# Designing a minibinder against Immunity protein 50

A helix-borne tryptophan, followed directly by a lysine at the start of a loop, marked the site addressed here on Immunity protein 50 from Chitinophaga. The binder was a helical protein of 66 residues. Every structure and effect on binding described below was computed, not measured.

Target sequence (possibly one domain of the protein): MNFNFNDHYWHDSVLENIFIDRSDPGNNDSIEIVIKWHEDNSVSRLVFKNVYLFKAVMNFGIIANESIDIAYIAPSDDNDLVDFYSKWKGAYDHISLNCYVIKTSSTGSEIKILAETVEEVHLQ

Starting binder: GIPVDPNDPLEIVQYLKKKSQDERLEFLAKYKGYFSKNVFSKVIMGLAEDEEALDKLLEVLKAPSQ

This is the structural model for those sequences.
């Protein structure tokens, strides 16, 4: 089921898990993250589909929950998005990518995912 | 027919990596109509070892299908 990334209240929700499966490149290019929502303590798995770039900078030495400060879809002029399309010289101009960004507060983690869609699976 | 699953970018890339550059270009030109645009773009990305290779692969993508 499609997930409306920008219409969610992310603040103080907790990033609990990131799962990356690279066993079938090109056929299954997904990233999964597990979020515990602050609003109601429910847990969801977010499945980013057709991922073309994944960046994560995380600070494991900071002993705190990965509490989210802000998450958003970056504007279309984001440097990583522009650089991706430019690198492939129009080969991917028919693909509409979103640049998903998640930033945590206490731990200072920054996660960026270039993907076609994101879907939500409720776990709890 | 085509010796690979035309819906499987990884299989296509692995098959073509065993071939010379000219053989890859000939194969892709010959079987272009078997691939979706998304599969073709993924195969190009998997085979483009340098800018010269990318340019040649893009010429096949831009050429009219048979």
């Amino acid at each position: 089921m499609n997930f409306n990334f920008n219409d969610h209240y992310w603040h103080d929700s907790v990033l609990e898990n990131i799962f990356i499966d690279r066993s079938d490149p090109g056929n299954n290019d997904s990233i999964e993250i597990v979020i515990k929502w602050h609003e109601d303590n429910s847990v969801s798995r977010l499945v980013f589909k057709n991922v073309y770039l994944f960046k994560a900078v995380m600070n494991f030495g900071i002993i705190a929950n990965e509490s989210i400060d802000i998450a958003y879809i970056a504007p279309s002029d984001d440097n990583d998005l522009v650089d991706f399309y430019s690198k492939w010289k129009g080969a991917y101009d028919h693909i509409s990518l979103n640049c998903y960004v998640i930033k945590t507060s206490s731990t200072g983690s920054e996660i960026k995912i270039l993907a076609e869609t994101v879907e939500e699976v409720h776990l709890q | 027919g085509i010796p690979v699953d035309p819906n499987d970018p990884l299989e296509i890339v692995q098959y073509l990596k065993k071939k010379s550059q000219d053989e890859r270009l000939e194969f892709l030109a010959k079987y272009k109509g078997y691939f979706s645009k998304n599969v073709f773009s993924k195969v190009i990305m998997g085979l483009a070892e340098d800018e010269e290779a990318l340019d040649k692969l893009l010429e096949v993508l831009k050429a009219p299908s048979q």

At the start, binder helices 3 and 4 lay against the target stretch from Trp88 to His94, while the beginning of helix 1 met a second target loop, Asp24 to Asn27. Each trial mutated the incumbent, the best binder so far.

## Trial 1: Positions 8, 37 and 54

Changing aspartate 8 to glutamate, lysine 37 to leucine and leucine 54 to methionine left predicted binding about the same, and the starting design stayed. Glu8 kept the hydrogen bond to target Asn27 but brought its negative charge near target Asp24. Leu37 still rested against target His94, and Met54 against target Trp88 and Lys89. Gains and losses elsewhere may have cancelled.

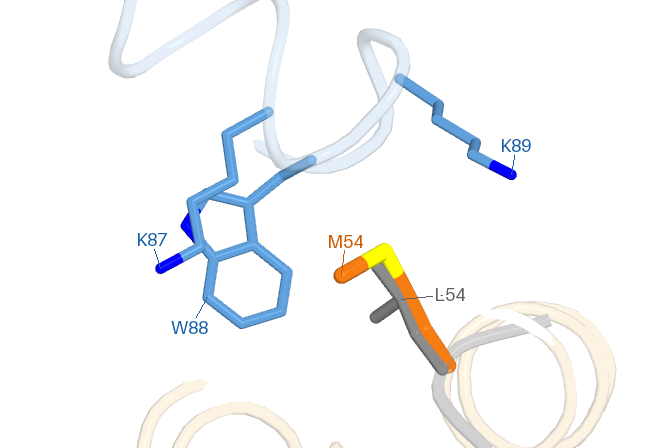
Leucine 54 to methionine beside target Lys87, Trp88 and Lys89, with the old side chain gray, the new one orange and target residues blue. These views use one predicted model apiece and draw its polar contacts as dashes; only those that persist from model to model count as bonds in the text.

## Trial 2: Positions 10, 38 and 51

With leucine 10 to isoleucine, asparagine 38 to alanine and glutamate 51 to glutamine, the design ranked far lower. No reliable complex emerged. Alanine could not supply the side-chain hydrogen bond from Asn38 to target His94, nor glutamine the salt bridge to target Lys89. Binder Leu10 had only grazed the target.

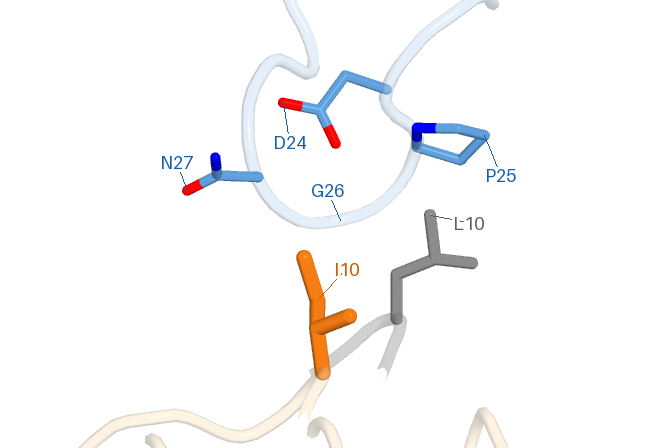
Leucine 10 to isoleucine near target Asp24, Pro25, Gly26 and Asn27.

## Trial 3: Position 61

Mutating leucine 61 to tryptophan was predicted to improve binding, and this design became the incumbent. From helix 4, leucine had reached only target Ala91, whereas tryptophan covered His94 as well. The broad indole ring probably buried more surface, outweighing some lost packing between binder Glu51 and target Lys89.

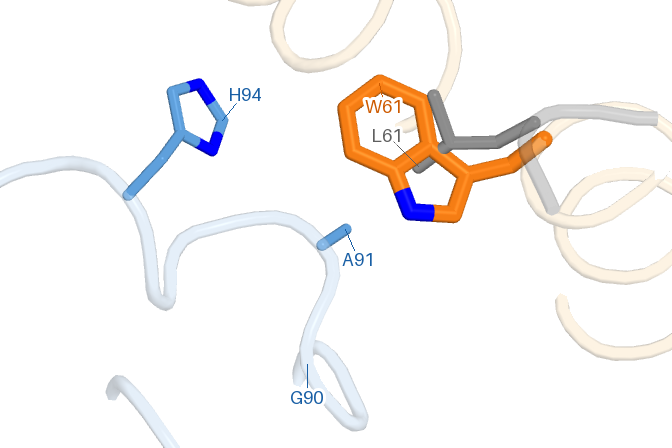
Leucine 61 to tryptophan with target Gly90, Ala91 and His94.

## Trial 4: Position 37

The mutation of lysine 37 to glutamine was expected to reduce affinity and was dropped. Both side chains lay against target His94 from helix 3, so the contacts did not explain the difference.

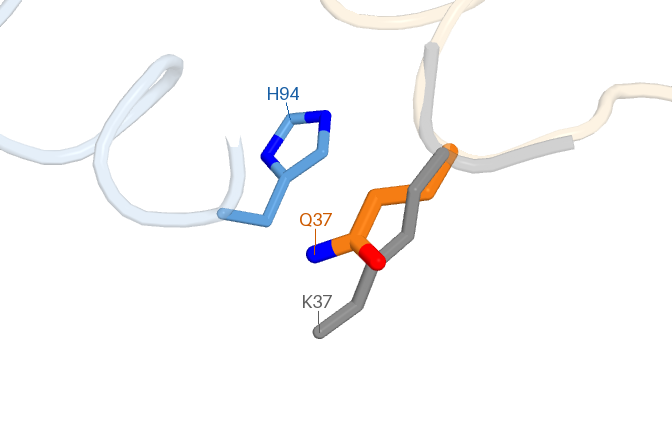
Lysine 37 to glutamine next to target His94.

## Trial 5: Position 51

Changing glutamate 51 to glutamine, this time alone, ranked lower. The helix 4 salt bridge to target Lys89 gave way to a marginal contact. Because the two side chains are similar in size, the negative charge was probably what mattered.

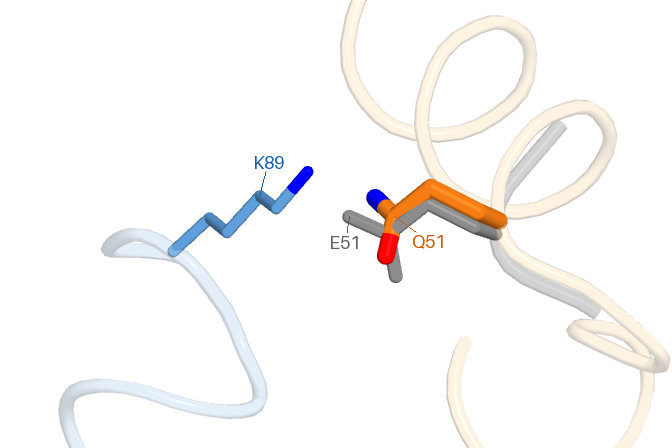
Glutamate 51 to glutamine next to target Lys89.

## Trial 6: Positions 8 and 10

A design carrying aspartate 8 to serine and leucine 10 to asparagine was predicted to bind more tightly, and both mutations were kept. Ser8 preserved the hydrogen bond to target Asn27 while removing a negative charge near an acidic loop. Leu10 had leaned on target Asp24; Asn10 hydrogen-bonded to it, touched target Pro25 and made a backbone hydrogen bond to target Asn27.

Binder Ser41 and Lys42 also gained hydrogen bonds, to target His94 and Asn50 respectively. Neutral polar groups appeared to suit this loop, though neither mutation was tested alone.

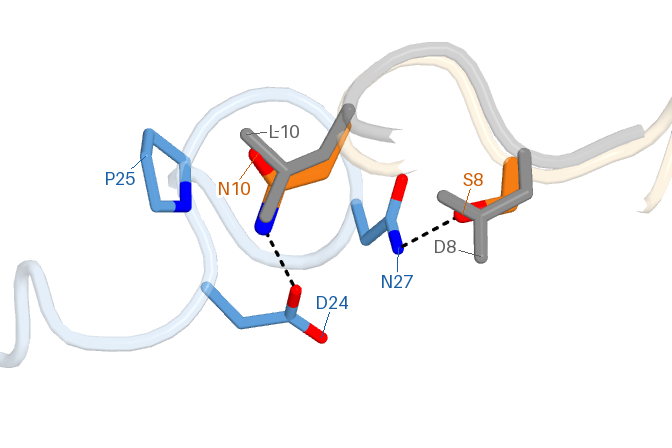
Leucine 10 to asparagine and aspartate 8 to serine with target Asp24, Pro25 and Asn27.

## Trial 7: Positions 42, 54 and 61

Together, lysine 42 to threonine, leucine 54 to arginine and tryptophan 61 to phenylalanine were expected to give a much weaker binder. The complex could not be modelled with confidence. Threonine presumably lacked the reach of Lys42, which had hydrogen-bonded to target Asn50 and the Gly26 backbone. Arg54 risked repulsion from target Lys89, and Phe61 offered a smaller ring. Any of these could have contributed.

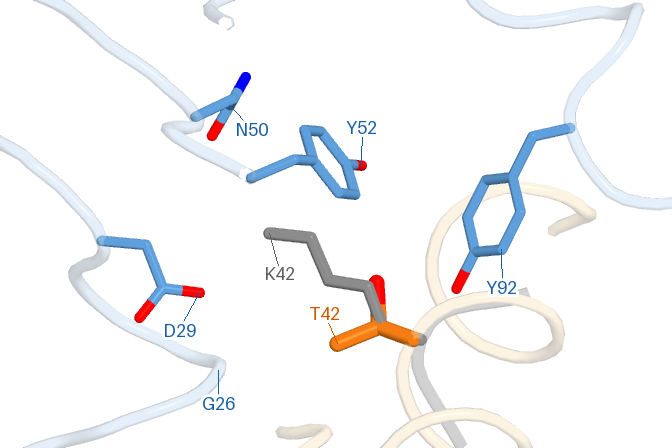
Lysine 42 to threonine among target Gly26, Asp29, Asn50, Tyr52 and Tyr92.

## Trial 8: Positions 43, 62 and 65

Combining valine 43 to isoleucine, lysine 62 to tyrosine and serine 65 to aspartate was expected to enhance affinity, and all three entered the incumbent. None of the old residues had engaged the target consistently. Tyr62, in helix 4, now hydrogen-bonded to the backbone of target Lys89, and binder Ala48 settled against target Trp88. Ile43 and Asp65 formed no lasting contact, so the tyrosine offered the most visible explanation, but indirect effects remained possible.

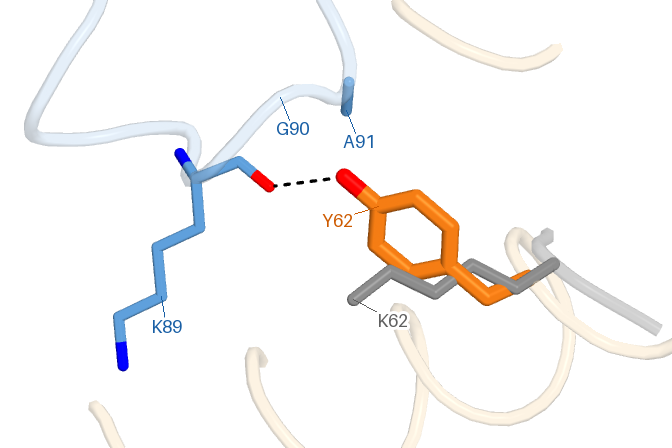
Lysine 62 to tyrosine with target Lys89, Gly90 and Ala91.

## Trial 9: Positions 10 and 38

The pairing of asparagine 10 to tyrosine with asparagine 38 to tyrosine ranked lower. Tyr10 lay against target Asn27 but lost both of the asparagine's hydrogen bonds. Tyr38 exchanged the bond to target His94 for contacts with target Ile95 and Glu116, including a hydrogen bond to the latter. Binder Lys42 also stopped packing against target Gly26. The new aromatic contacts apparently did not repay these losses.

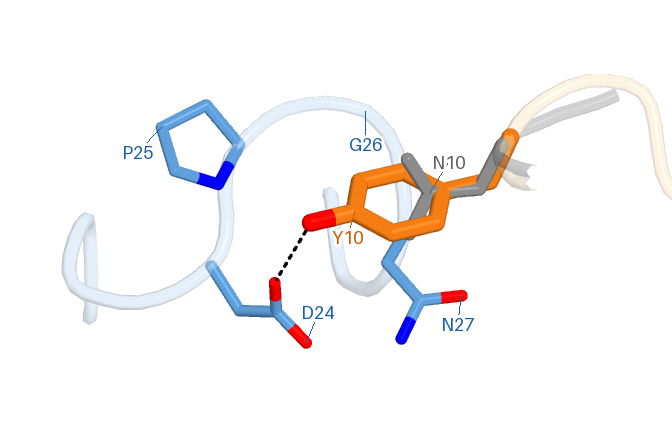
Asparagine 10 to tyrosine near target Asp24, Pro25, Gly26 and Asn27, with the old binder overlaid on the new pose.

## Trial 10: Positions 37, 55 and 62

Changing lysine 37 to serine, aspartate 55 to tyrosine and tyrosine 62 to leucine was predicted to impair binding severely. The short Ser37 scarcely reached target His94. Tyr55 touched target Lys89 but could not replace the aspartate's salt bridge, and Leu62 lost the bond to that lysine's backbone. New contacts from binder Ile44 and Leu58 to target Ala91 seemed poor compensation.

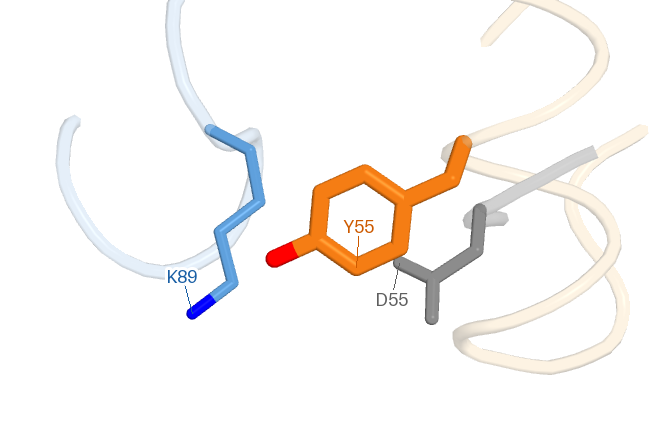
Aspartate 55 to tyrosine next to target Lys89.

## Trial 11: Positions 10, 38 and 51

With asparagine 10 to glycine, asparagine 38 to serine and glutamate 51 to aspartate, the design was predicted to bind far more weakly. Gly10 retained only its backbone bond to target Asn27, and Ser38 merely brushed target His94 and Ile95. Asp51 kept its charge yet lost the salt bridge to target Lys89, suggesting that length mattered too. Binder Pro9 and Lys42 both lost contact with target Gly26.

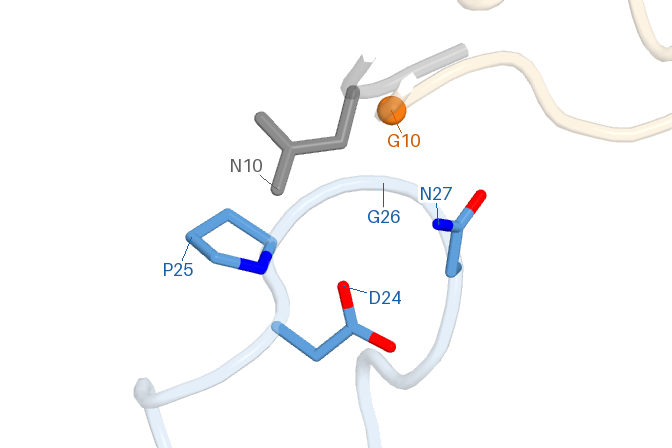
Asparagine 10 to glycine near target Asp24, Pro25, Gly26 and Asn27.

## Trial 12: Positions 54 and 61

Mutating leucine 54 to lysine and tryptophan 61 to leucine was expected to reduce affinity sharply. Lys54 stayed against target Trp88 and bonded to the target Lys87 backbone, but left target Lys89, whose salt bridge with binder Glu51 also vanished. The added positive charge may have disturbed that pairing. Leu61 gave up the contact with target His94 gained in trial 3.

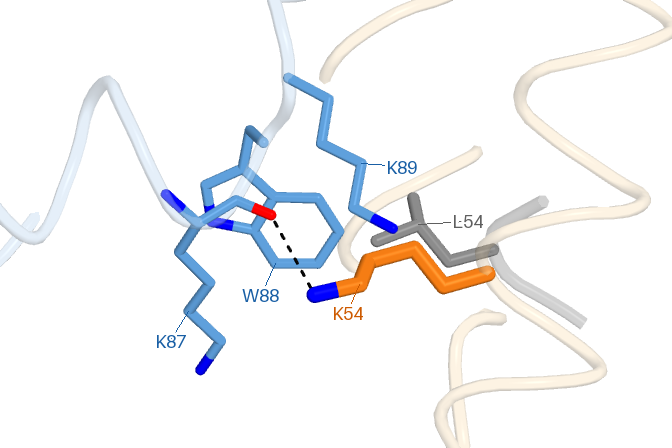
Leucine 54 to lysine with target Lys87, Trp88 and Lys89.

## Trial 13: Positions 42 and 45

The design with lysine 42 to glutamate and methionine 45 to leucine ranked far lower. Glu42 hydrogen-bonded to target Tyr52 and Tyr92 but abandoned Gly26 and Asn50, and a negative charge plausibly sat poorly near target Asp29. Met45 had touched four target aromatics, Tyr52, Phe84, Trp88 and Tyr92; the shorter, branched leucine missed Phe84. Binder residues 8 to 10 each lost a contact with the target's Asp24 loop.

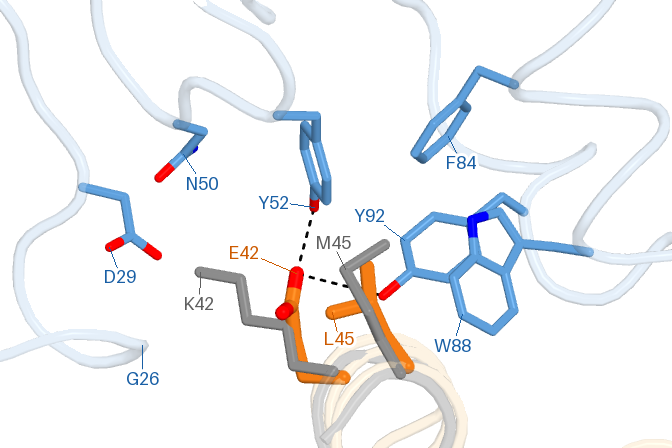
Methionine 45 to leucine and lysine 42 to glutamate among target Gly26, Asp29, Asn50, Tyr52, Phe84, Trp88 and Tyr92.

## Trial 14: Position 41

On its own, serine 41 to tyrosine was predicted to impair binding greatly, leaving no dependable model of the complex. The helix 3 serine had fitted against target Tyr92, with hydrogen bonds to that residue, His94 and the Ala91 backbone. There was probably no room for an aromatic ring.

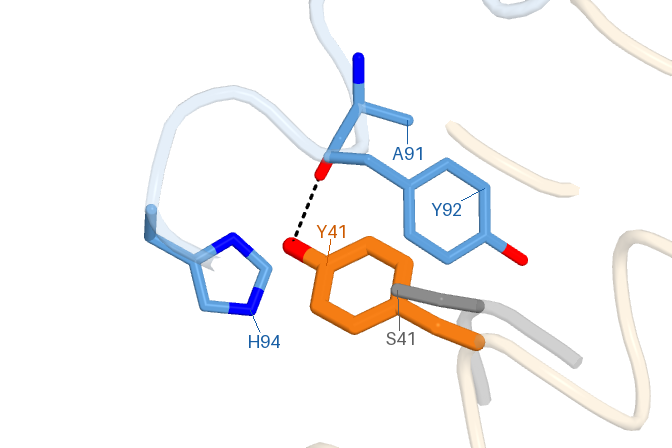
Serine 41 to tyrosine with target Ala91, Tyr92 and His94.

## Trial 15: Positions 8, 10 and 61

Changing serine 8 to asparagine, asparagine 10 to leucine and tryptophan 61 to leucine was expected to yield a far weaker binder. Asn8 maintained the bond to target Asn27, but Leu10 kept only a contact with target Pro25, and Leu61 again fell short of target His94. Binder Tyr62 shifted its backbone partner from target Lys89 to Gly90. The two leucines, which reversed earlier accepted mutations, were the likelier causes.

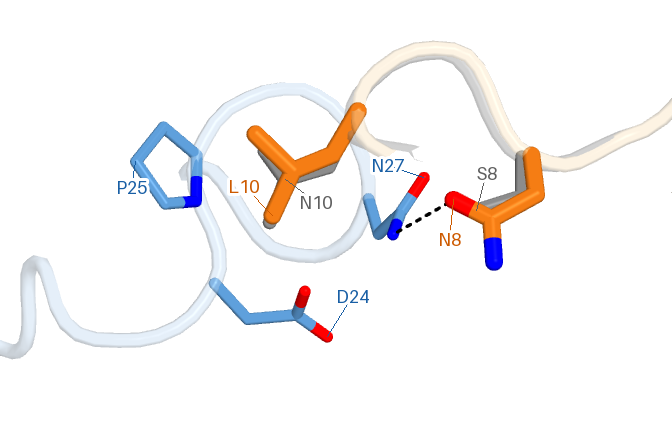
Asparagine 10 to leucine and serine 8 to asparagine with target Asp24, Pro25 and Asn27.

## Trial 16: Position 9

The single mutation proline 9 to glycine ranked far lower. The ring's contact with target Gly26 disappeared, as did the bonds from binder Ser8 and Asn10 to target Asn27. Proline's rigidity at the start of helix 1 probably held both neighbours in position.

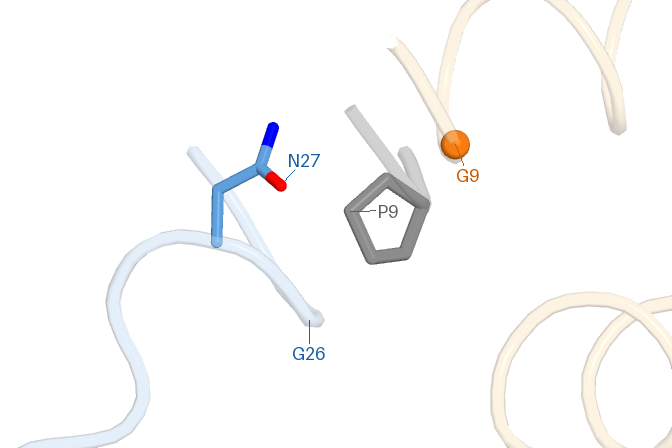
Proline 9 to glycine near target Gly26 and Asn27.

## The final design and what the target favored

The best design came from trial 8 and ranked far higher than the start, with a confidently predicted interface. It carried the new residues Ser8, Asn10, Ile43, Trp61, Tyr62 and Asp65.

Final binder: GIPVDPNSPNEIVQYLKKKSQDERLEFLAKYKGYFSKNVFSKIIMGLAEDEEALDKLLEVWYAPDQ

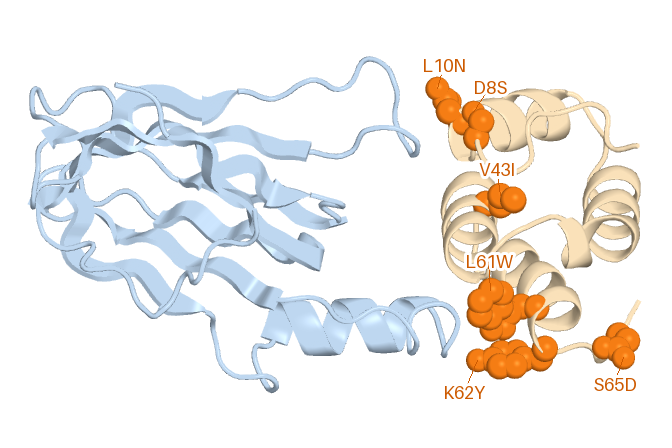
The final complex, with the target pale blue, the binder pale orange and side chains that differ from the start as orange spheres.

The clearest predicted preferences came from single mutations: a rigid proline at binder position 9, a small serine at 41, a charged glutamate at 51 and a broad tryptophan at 61. Lysine also outranked glutamine at 37.

Combined mutations gave less certain guidance. The predictions favored neutral hydrogen-bonding residues at binder positions 8, 10 and 38, a long lysine at 42, and methionine at 45 against the target's aromatic cluster. Around target Lys89, they favored a nonpolar residue at 54, aspartate at 55 and tyrosine at 62.

The changes they argued against were bulk at binder position 41, flexibility at 9, a shorter or acidic residue at 42, positive charge at 54, and loss of either salt bridge to target Lys89.